Nanobody mutants against a DUF2452 domain-containing protein

The target was a DUF2452 domain-containing protein from Gammaproteobacteria.

Target sequence (possibly one domain of the protein): MTNKTKNNSLLPYGTSSSAPAIKLPDLKLFHSERGSIARNYFENAAELLNKEFNELKELSQLNDIVYGASYNFVPRVGQKYHLYQKEDGSYLLSMIENWKTYKFLASVTYTADSVWKRS

Starting nanobody, numbered sequentially along the chain: ELQLVESGGGLVQAGGSLTVSCAASGFTLSATTNGWSRQAPGKERELVAGINFFGNTYYADTVKGRFTISRDNAKNTLYLQMNSLKPEDTAMYYCARADPKGSLRLGDFDYWGQGTQVTVSG

The structures and the direction of each binding change were computed predictions, unconfirmed by experiment.

Mutant 1. The CDR1 swaps G26R and F27I left predicted binding about the same. Both original residues had only grazed the target's Pro20. Arg26 brushed the target loop from Ser18 to Pro20, while Ile27 found no lasting partner. The binder shifted, and its Lys101 stopped resting against the target's Tyr91. Neither swapped side chain seemed to contribute much, and the starting design remained the parent.

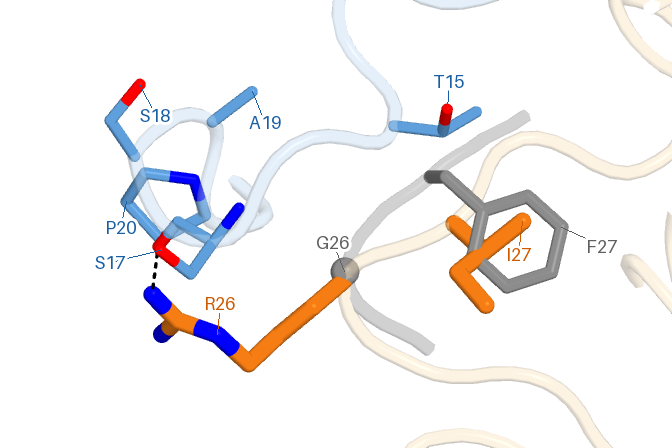
G26R and F27I near target Ser18, Ala19 and Pro20, with the old binder overlaid on the new pose, old side chains gray, new ones orange and target residues blue. In every panel, a dashed line is a polar contact in that particular model; the text goes by what most predictions agree on, which may be fewer bonds.

Mutant 2. With A31L in CDR1 and K101P in CDR3, the nanobody was predicted to bind far more tightly. Ala31 had hardly reached the target's Gln61, whereas Leu31 lay against Lys57, Glu58 and Gln61, plausibly covering the nonpolar stems of these helix residues. Pro101 kept the lysine's contact with target Ile65 but gave up its salt bridge to Asp64 and its contacts with Tyr91. As the binder moved, Thr28 left target Asn54 and Pro100 left target Gln61. Better packing or a stiffer CDR3 may have outweighed these losses. This mutant became the parent.

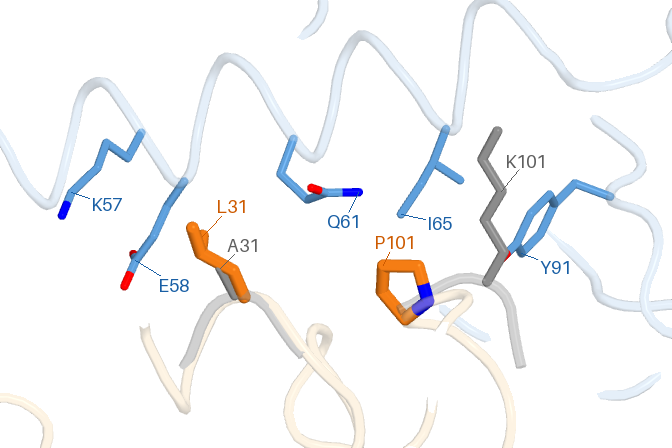
K101P and A31L with target Lys57, Glu58, Gln61, Ile65 and Tyr91, the old binder overlaid on the new pose.

Mutant 3. The predicted effect of F53T in CDR2 with R105K in CDR3 was strongly negative. Phe53 had covered Glu58, Gln61, Leu62 and Ile65 on the target helix, and Arg105 had hydrogen-bonded to the backbone of target Glu87. The mutant could not be placed reliably, so its contacts were unknown. Threonine was probably too small to replace the ring.

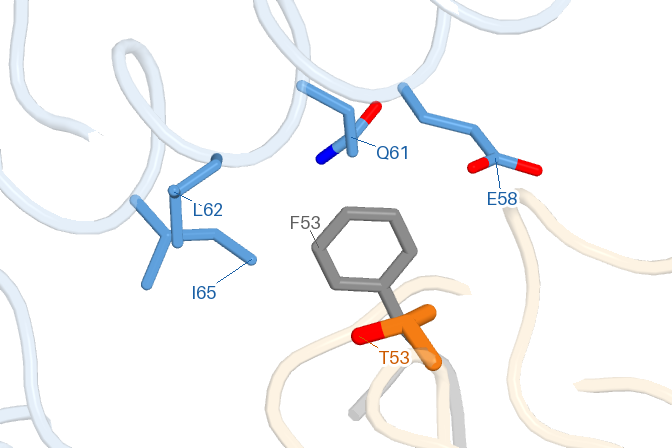
F53T overlaid on the parent's pose, beside target Glu58, Gln61, Leu62 and Ile65.

Mutant 4. Combining F53Q with S103Q gave a poorer predicted binder. Gln53 only skimmed Gln61 and Ile65 in the target patch that phenylalanine had covered. In CDR3, Gln103 improved on serine's faint contact, lying against target Gln85 and hydrogen-bonding to the backbone of Lys86 and Glu87. However, the binder moved, separating its Thr28, Asn76 and Pro101 from target Lys57, Ala19 and Ile65, respectively. The new polar contacts apparently could not make up for the lost packing.

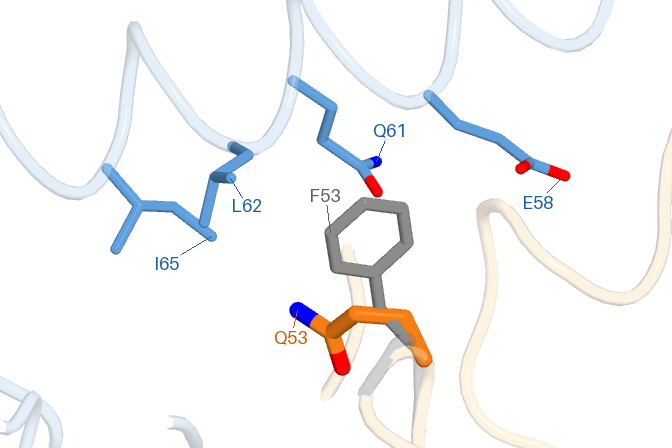
F53Q with target Glu58, Gln61, Leu62 and Ile65.

Mutant 5. The CDR3 pair P101W and Y111L was predicted to make binding much weaker. Trp101 retained proline's contact with target Ile65, added packing against Tyr91 and formed backbone hydrogen bonds to Gln85 and Tyr91. Neither residue at binder position 111 had a steady target partner. These contacts did not explain the decline, although the binder shifted, and either swap might have altered the loop's shape.

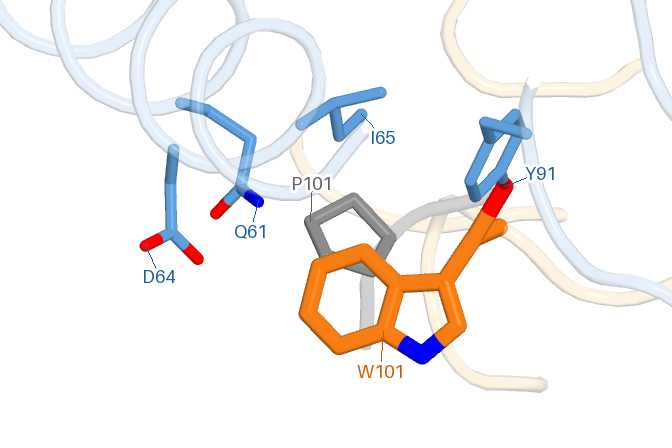
P101W with target Gln61, Asp64, Ile65 and Tyr91.

Mutant 6. F54L in CDR2 and F109I in CDR3 produced a much poorer predicted binder. Phe54 had sat among the target's nonpolar Ile65, Leu83, Leu105 and Ala106, with its backbone hydrogen-bonded to Arg118. Phe109 had made no lasting target contact. No dependable bound arrangement emerged for the mutant. Leucine may have filled the hydrophobic site less well than a flat ring, or Ile109 may have disturbed the binder's own packing.

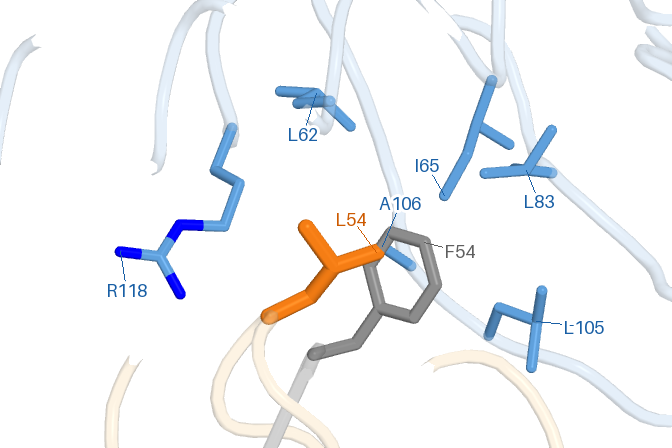
F54L among target Leu62, Ile65, Leu83, Leu105, Ala106 and Arg118.

Mutant 7. The mutant carrying L31Y and S103D was predicted to bind more weakly. Tyr31 still lay against target Lys57 and Glu58 but lost leucine's contact with Gln61, and Asp103 lacked even serine's light touch on target Gln85. In the shifted complex, binder Trp112 met target Asn3, while Thr28 and Asn76 came away from target Lys57 and Ala19. The bulkier tyrosine may have fitted the helix less closely.

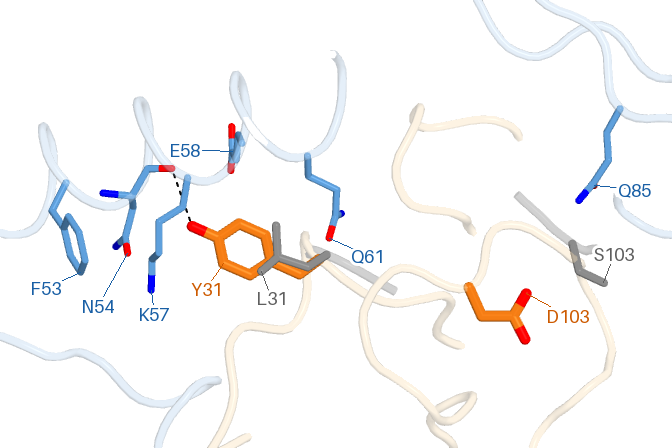
L31Y and S103D near target Asn54, Lys57, Glu58, Gln61 and Gln85.

Mutant 8. For T32Y in CDR1 with N56Q in CDR2, the predicted effect was positive. Binder position 32 made no steady target contact before or after. Asn56 had only just reached target Phe104 and Leu105, but Gln56 hydrogen-bonded to the Phe104 backbone and rested against Leu105. One extra methylene plausibly brought the amide within range of this strand, though an indirect contribution from Tyr32 could not be excluded. Both swaps passed into the new parent.

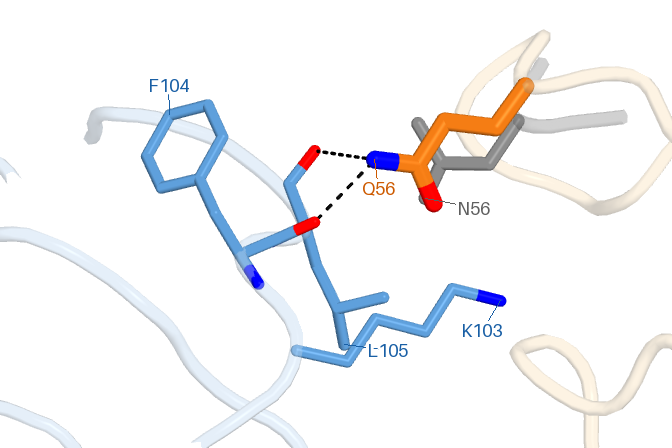
N56Q beside target Lys103, Phe104 and Leu105.

Mutant 9. L31R together with P101I had a large negative predicted effect. In the parent, Leu31 had covered target Lys57, Glu58 and Gln61, with a backbone hydrogen bond to Gln61, and Pro101 had leaned on target Ile65. The mutant's placement was too uncertain to assign contacts. Arginine's charge may have been unwelcome beside Lys57, and isoleucine, although nonpolar, lacked proline's restraint on the backbone.

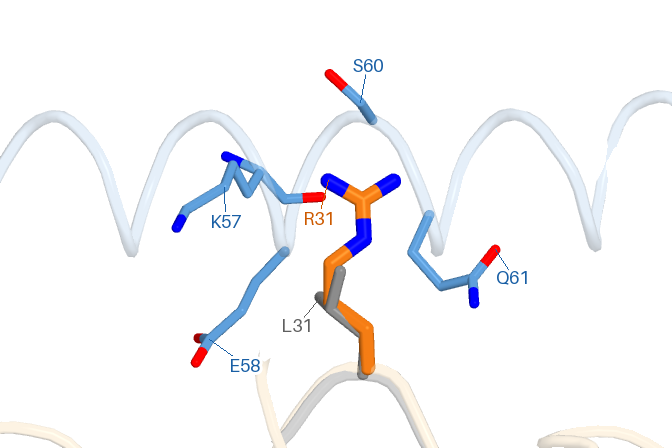
L31R overlaid on the parent's pose, near target Lys57, Glu58, Ser60 and Gln61.

Mutant 10. With F53S and P101L, the nanobody was predicted to bind far more weakly. Phe53 and Pro101 had both rested on target Ile65, with the ring also spanning Glu58, Gln61 and Leu62. No reliable complex was obtained. Serine probably left that helix face uncovered, and leucine may have loosened CDR3, but the two effects could not be separated.

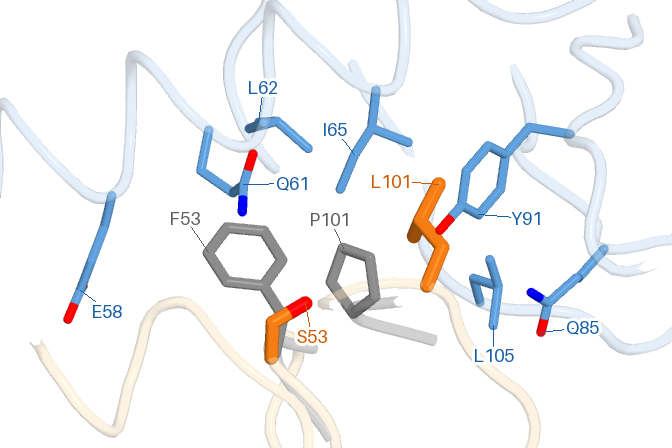
F53S and P101L overlaid on the parent's pose, with target Glu58, Gln61, Leu62, Ile65 and Tyr91.

Mutant 11. The predicted effect of the CDR3 swaps R97K and Y111H was roughly neutral. Neither arginine nor lysine at position 97 engaged the target steadily. Tyr111 had lain against target Asn3 and hydrogen-bonded to its backbone, whereas His111 did neither in the shifted complex. This suggested that contact with the target's N-terminal end was worth little. The parent was kept.

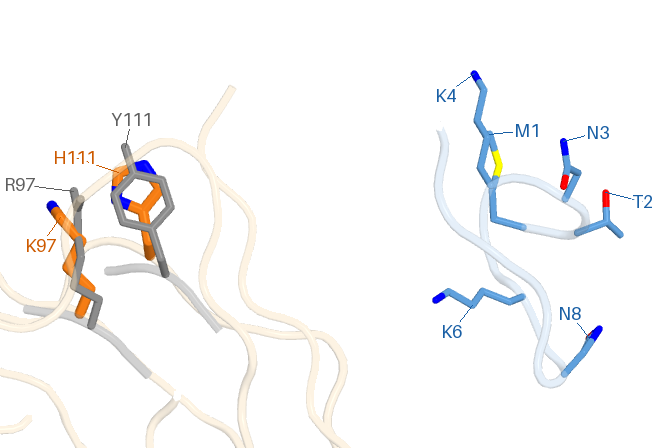
Y111H and R97K with target Met1, Thr2, Asn3, Lys4, Lys6 and Asn8.

Mutant 12. Q56N paired with R105S made a poorer predicted binder. Asn56 again merely brushed target Phe104 and Leu105, and Ser105 lost arginine's hydrogen bond to the target's Glu87 backbone. As the binder moved, Pro101 traded packing against target Ile65 for backbone hydrogen bonds to Gln85 and Tyr91, and Tyr111 left target Asn3. The result was consistent with a need for glutamine's reach, although Ser105 may have shared responsibility.

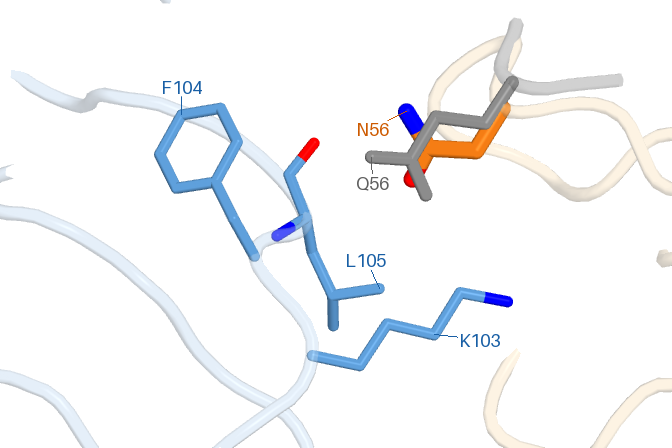
Q56N beside target Lys103, Phe104 and Leu105.

Mutant 13. The swaps L31S and Q56I were predicted to weaken binding greatly. Leu31 had held the target helix at Lys57, Glu58 and Gln61, while Gln56 had held the strand at Phe104 and Leu105. Where the mutant sat was unclear. Serine offered little nonpolar surface and isoleucine's side chain could not hydrogen-bond, so both attachments may have suffered.

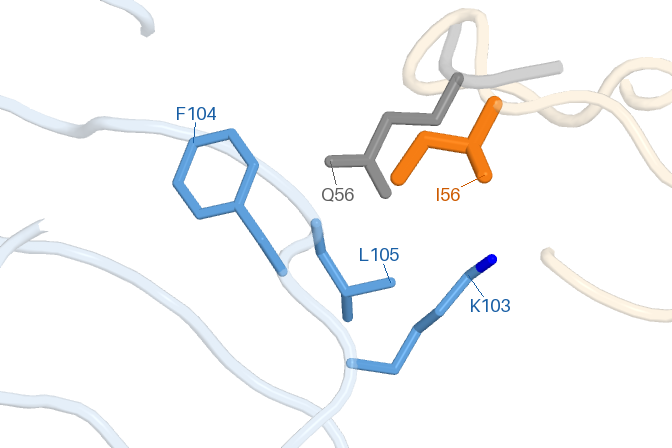
Q56I overlaid on the parent's pose, beside target Lys103, Phe104 and Leu105.

Mutant 14. F54W with D110Q had a negative predicted effect. Trp54 kept all of phenylalanine's contacts and added packing against target Tyr91 and Arg118. In CDR3, Gln110 lost aspartate's faint contact with target Thr5 and Lys6. The binder's framework Asn73 also lost a hydrogen bond to target Glu58, and Tyr111 no longer rested on target Asn3. The contacts offered no clear cause, but the larger ring may have nudged other parts of the interface out of place.

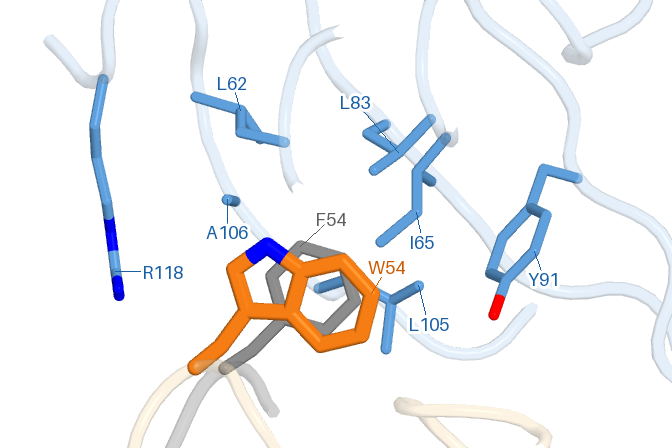
F54W among target Ile65, Leu83, Tyr91, Leu105, Ala106 and Arg118.

Mutant 15. The mutant with G26E and Y111H was predicted to bind about as tightly as the parent. Glu26 preserved glycine's hydrogen bond with target Ser18, which joined the two backbones and needed no side chain. The binder shifted, and His111 again gave up the contacts with target Asn3 at no evident cost. Neither swap was carried forward.

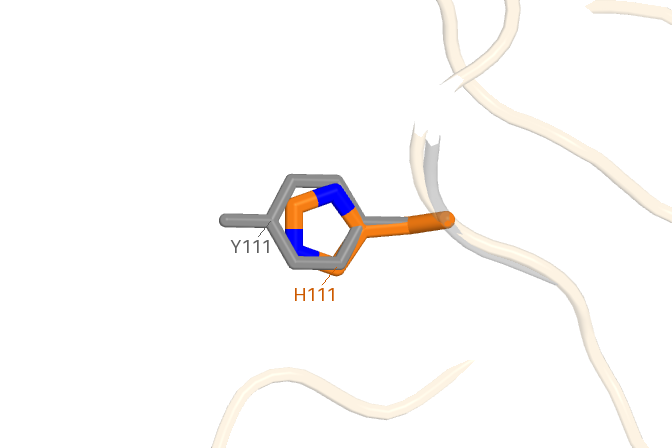
Y111H with the old binder overlaid on the new pose and no target residue close enough to draw.

Mutant 16. P100D and R105K, both in CDR3, yielded a better predicted binder. Pro100 had only grazed target Tyr91, whereas Asp100 hydrogen-bonded to both Gln85 and Tyr91, whose amide and hydroxyl groups suit a carboxylate. Lys105 made only slight contact with target Glu87 in place of arginine's hydrogen bond, and Tyr111 slid off target Asn3 as the binder shifted. The aspartate's bonds were the likelier source of the gain, though P100D was not tested alone. This mutant became the parent.

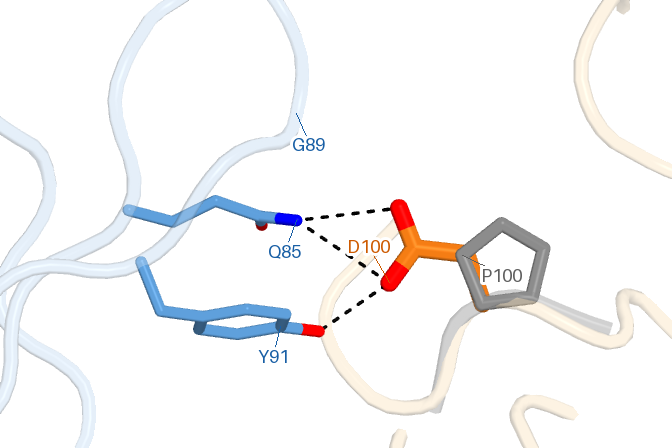
P100D with target Gln85, Gly89 and Tyr91.

Mutant 17. For F53T combined with G102W, the predicted effect was strongly negative. Phe53 had still covered target Glu58, Gln61, Leu62 and Ile65, and the backbone of Gly102 in CDR3 had hydrogen-bonded to target Tyr91 and Lys103. As in the earlier Thr53 mutant, no trustworthy placement emerged. Losing the ring may have been enough, and tryptophan could also have crowded a spot where glycine let the loop approach closely.

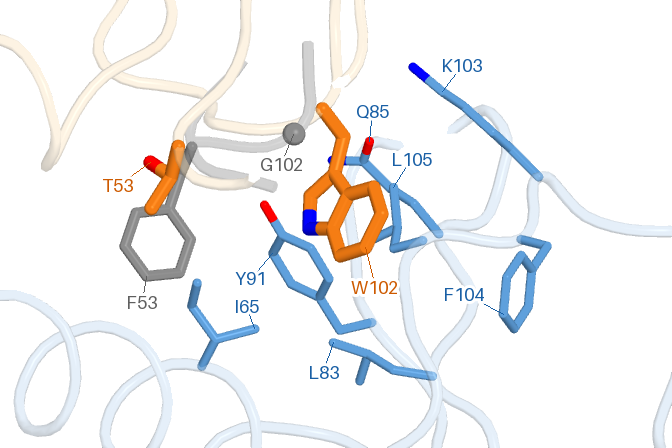
G102W and F53T overlaid on the parent's pose, with target Ile65, Leu83, Gln85, Tyr91 and Lys103.

Mutant 18. With F54W and Q56M, the nanobody was a far poorer predicted binder. Trp54 stayed in the hydrophobic site and also reached target Leu62, but lost the backbone hydrogen bond to Arg118. Met56 lay against target Leu105 without glutamine's bond to Phe104. The binder moved, parting Asp100 from target Gln85 and Tyr91, and Pro101 from target Ile65. Extra bulk and a missing amide in CDR2 may together have displaced CDR3.

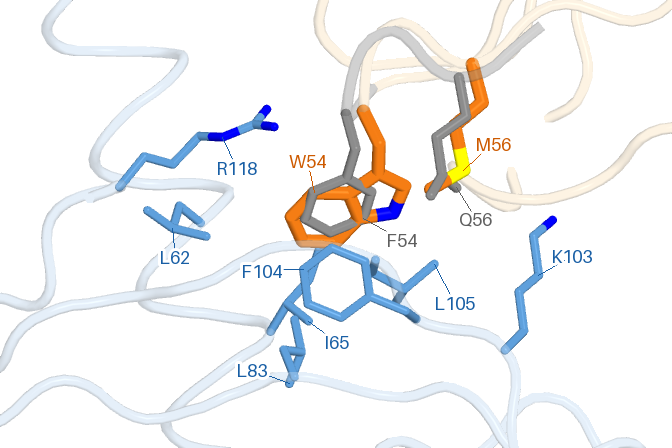
F54W and Q56M with target Leu62, Ile65, Leu83, Phe104, Leu105 and Arg118.

The best design was mutant 16, which carried A31L, T32Y, N56Q, P100D, K101P and R105K. It was predicted to bind far more tightly than the starting nanobody, and its interface was modelled with moderate confidence.

Final sequence: ELQLVESGGGLVQAGGSLTVSCAASGFTLSLYTNGWSRQAPGKERELVAGINFFGQTYYADTVKGRFTISRDNAKNTLYLQMNSLKPEDTAMYYCARADDPGSLKLGDFDYWGQGTQVTVSG

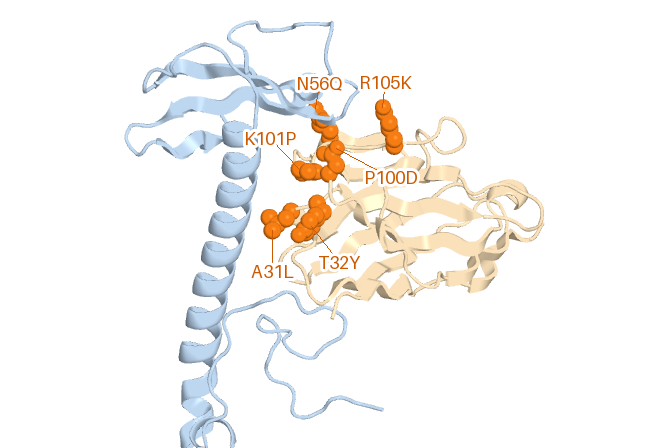
The whole final complex, with the target pale blue, the binder pale orange and side chains that differ from the start as orange spheres.

The predictions favored a nonpolar core bordered by well-placed hydrogen bonds, although swaps always came in pairs and each position's role was therefore inferred. The binder's Phe53 covered the target helix around Leu62 and Ile65, and its Phe54 occupied the site formed by target Ile65, Leu83, Leu105 and Ala106. A medium-sized nonpolar residue, leucine, suited position 31 against target Lys57 and Glu58, while position 56 did best with an amide long enough to reach the target's Phe104 backbone. In CDR3, the favored run was an acceptor at 100 for target Gln85 and Tyr91, proline at 101 against target Ile65, and glycine at 102. The binder's Thr28, Ser30 and Asn73 added hydrogen bonds to target Lys57 or Glu58 but were never varied.

The predictions argued against small or polar residues at binder position 53, leucine or tryptophan at 54, tyrosine, arginine or serine at 31, shorter or nonpolar residues at 56, and larger hydrophobic residues in place of Pro101 or Gly102. Swaps at 26, 27 and 97, and histidine at 111, made little predicted difference. Added contacts were a poor guide on their own, since tryptophan at 54 or 101 packed against more of the target yet appeared only in poorer predicted binders.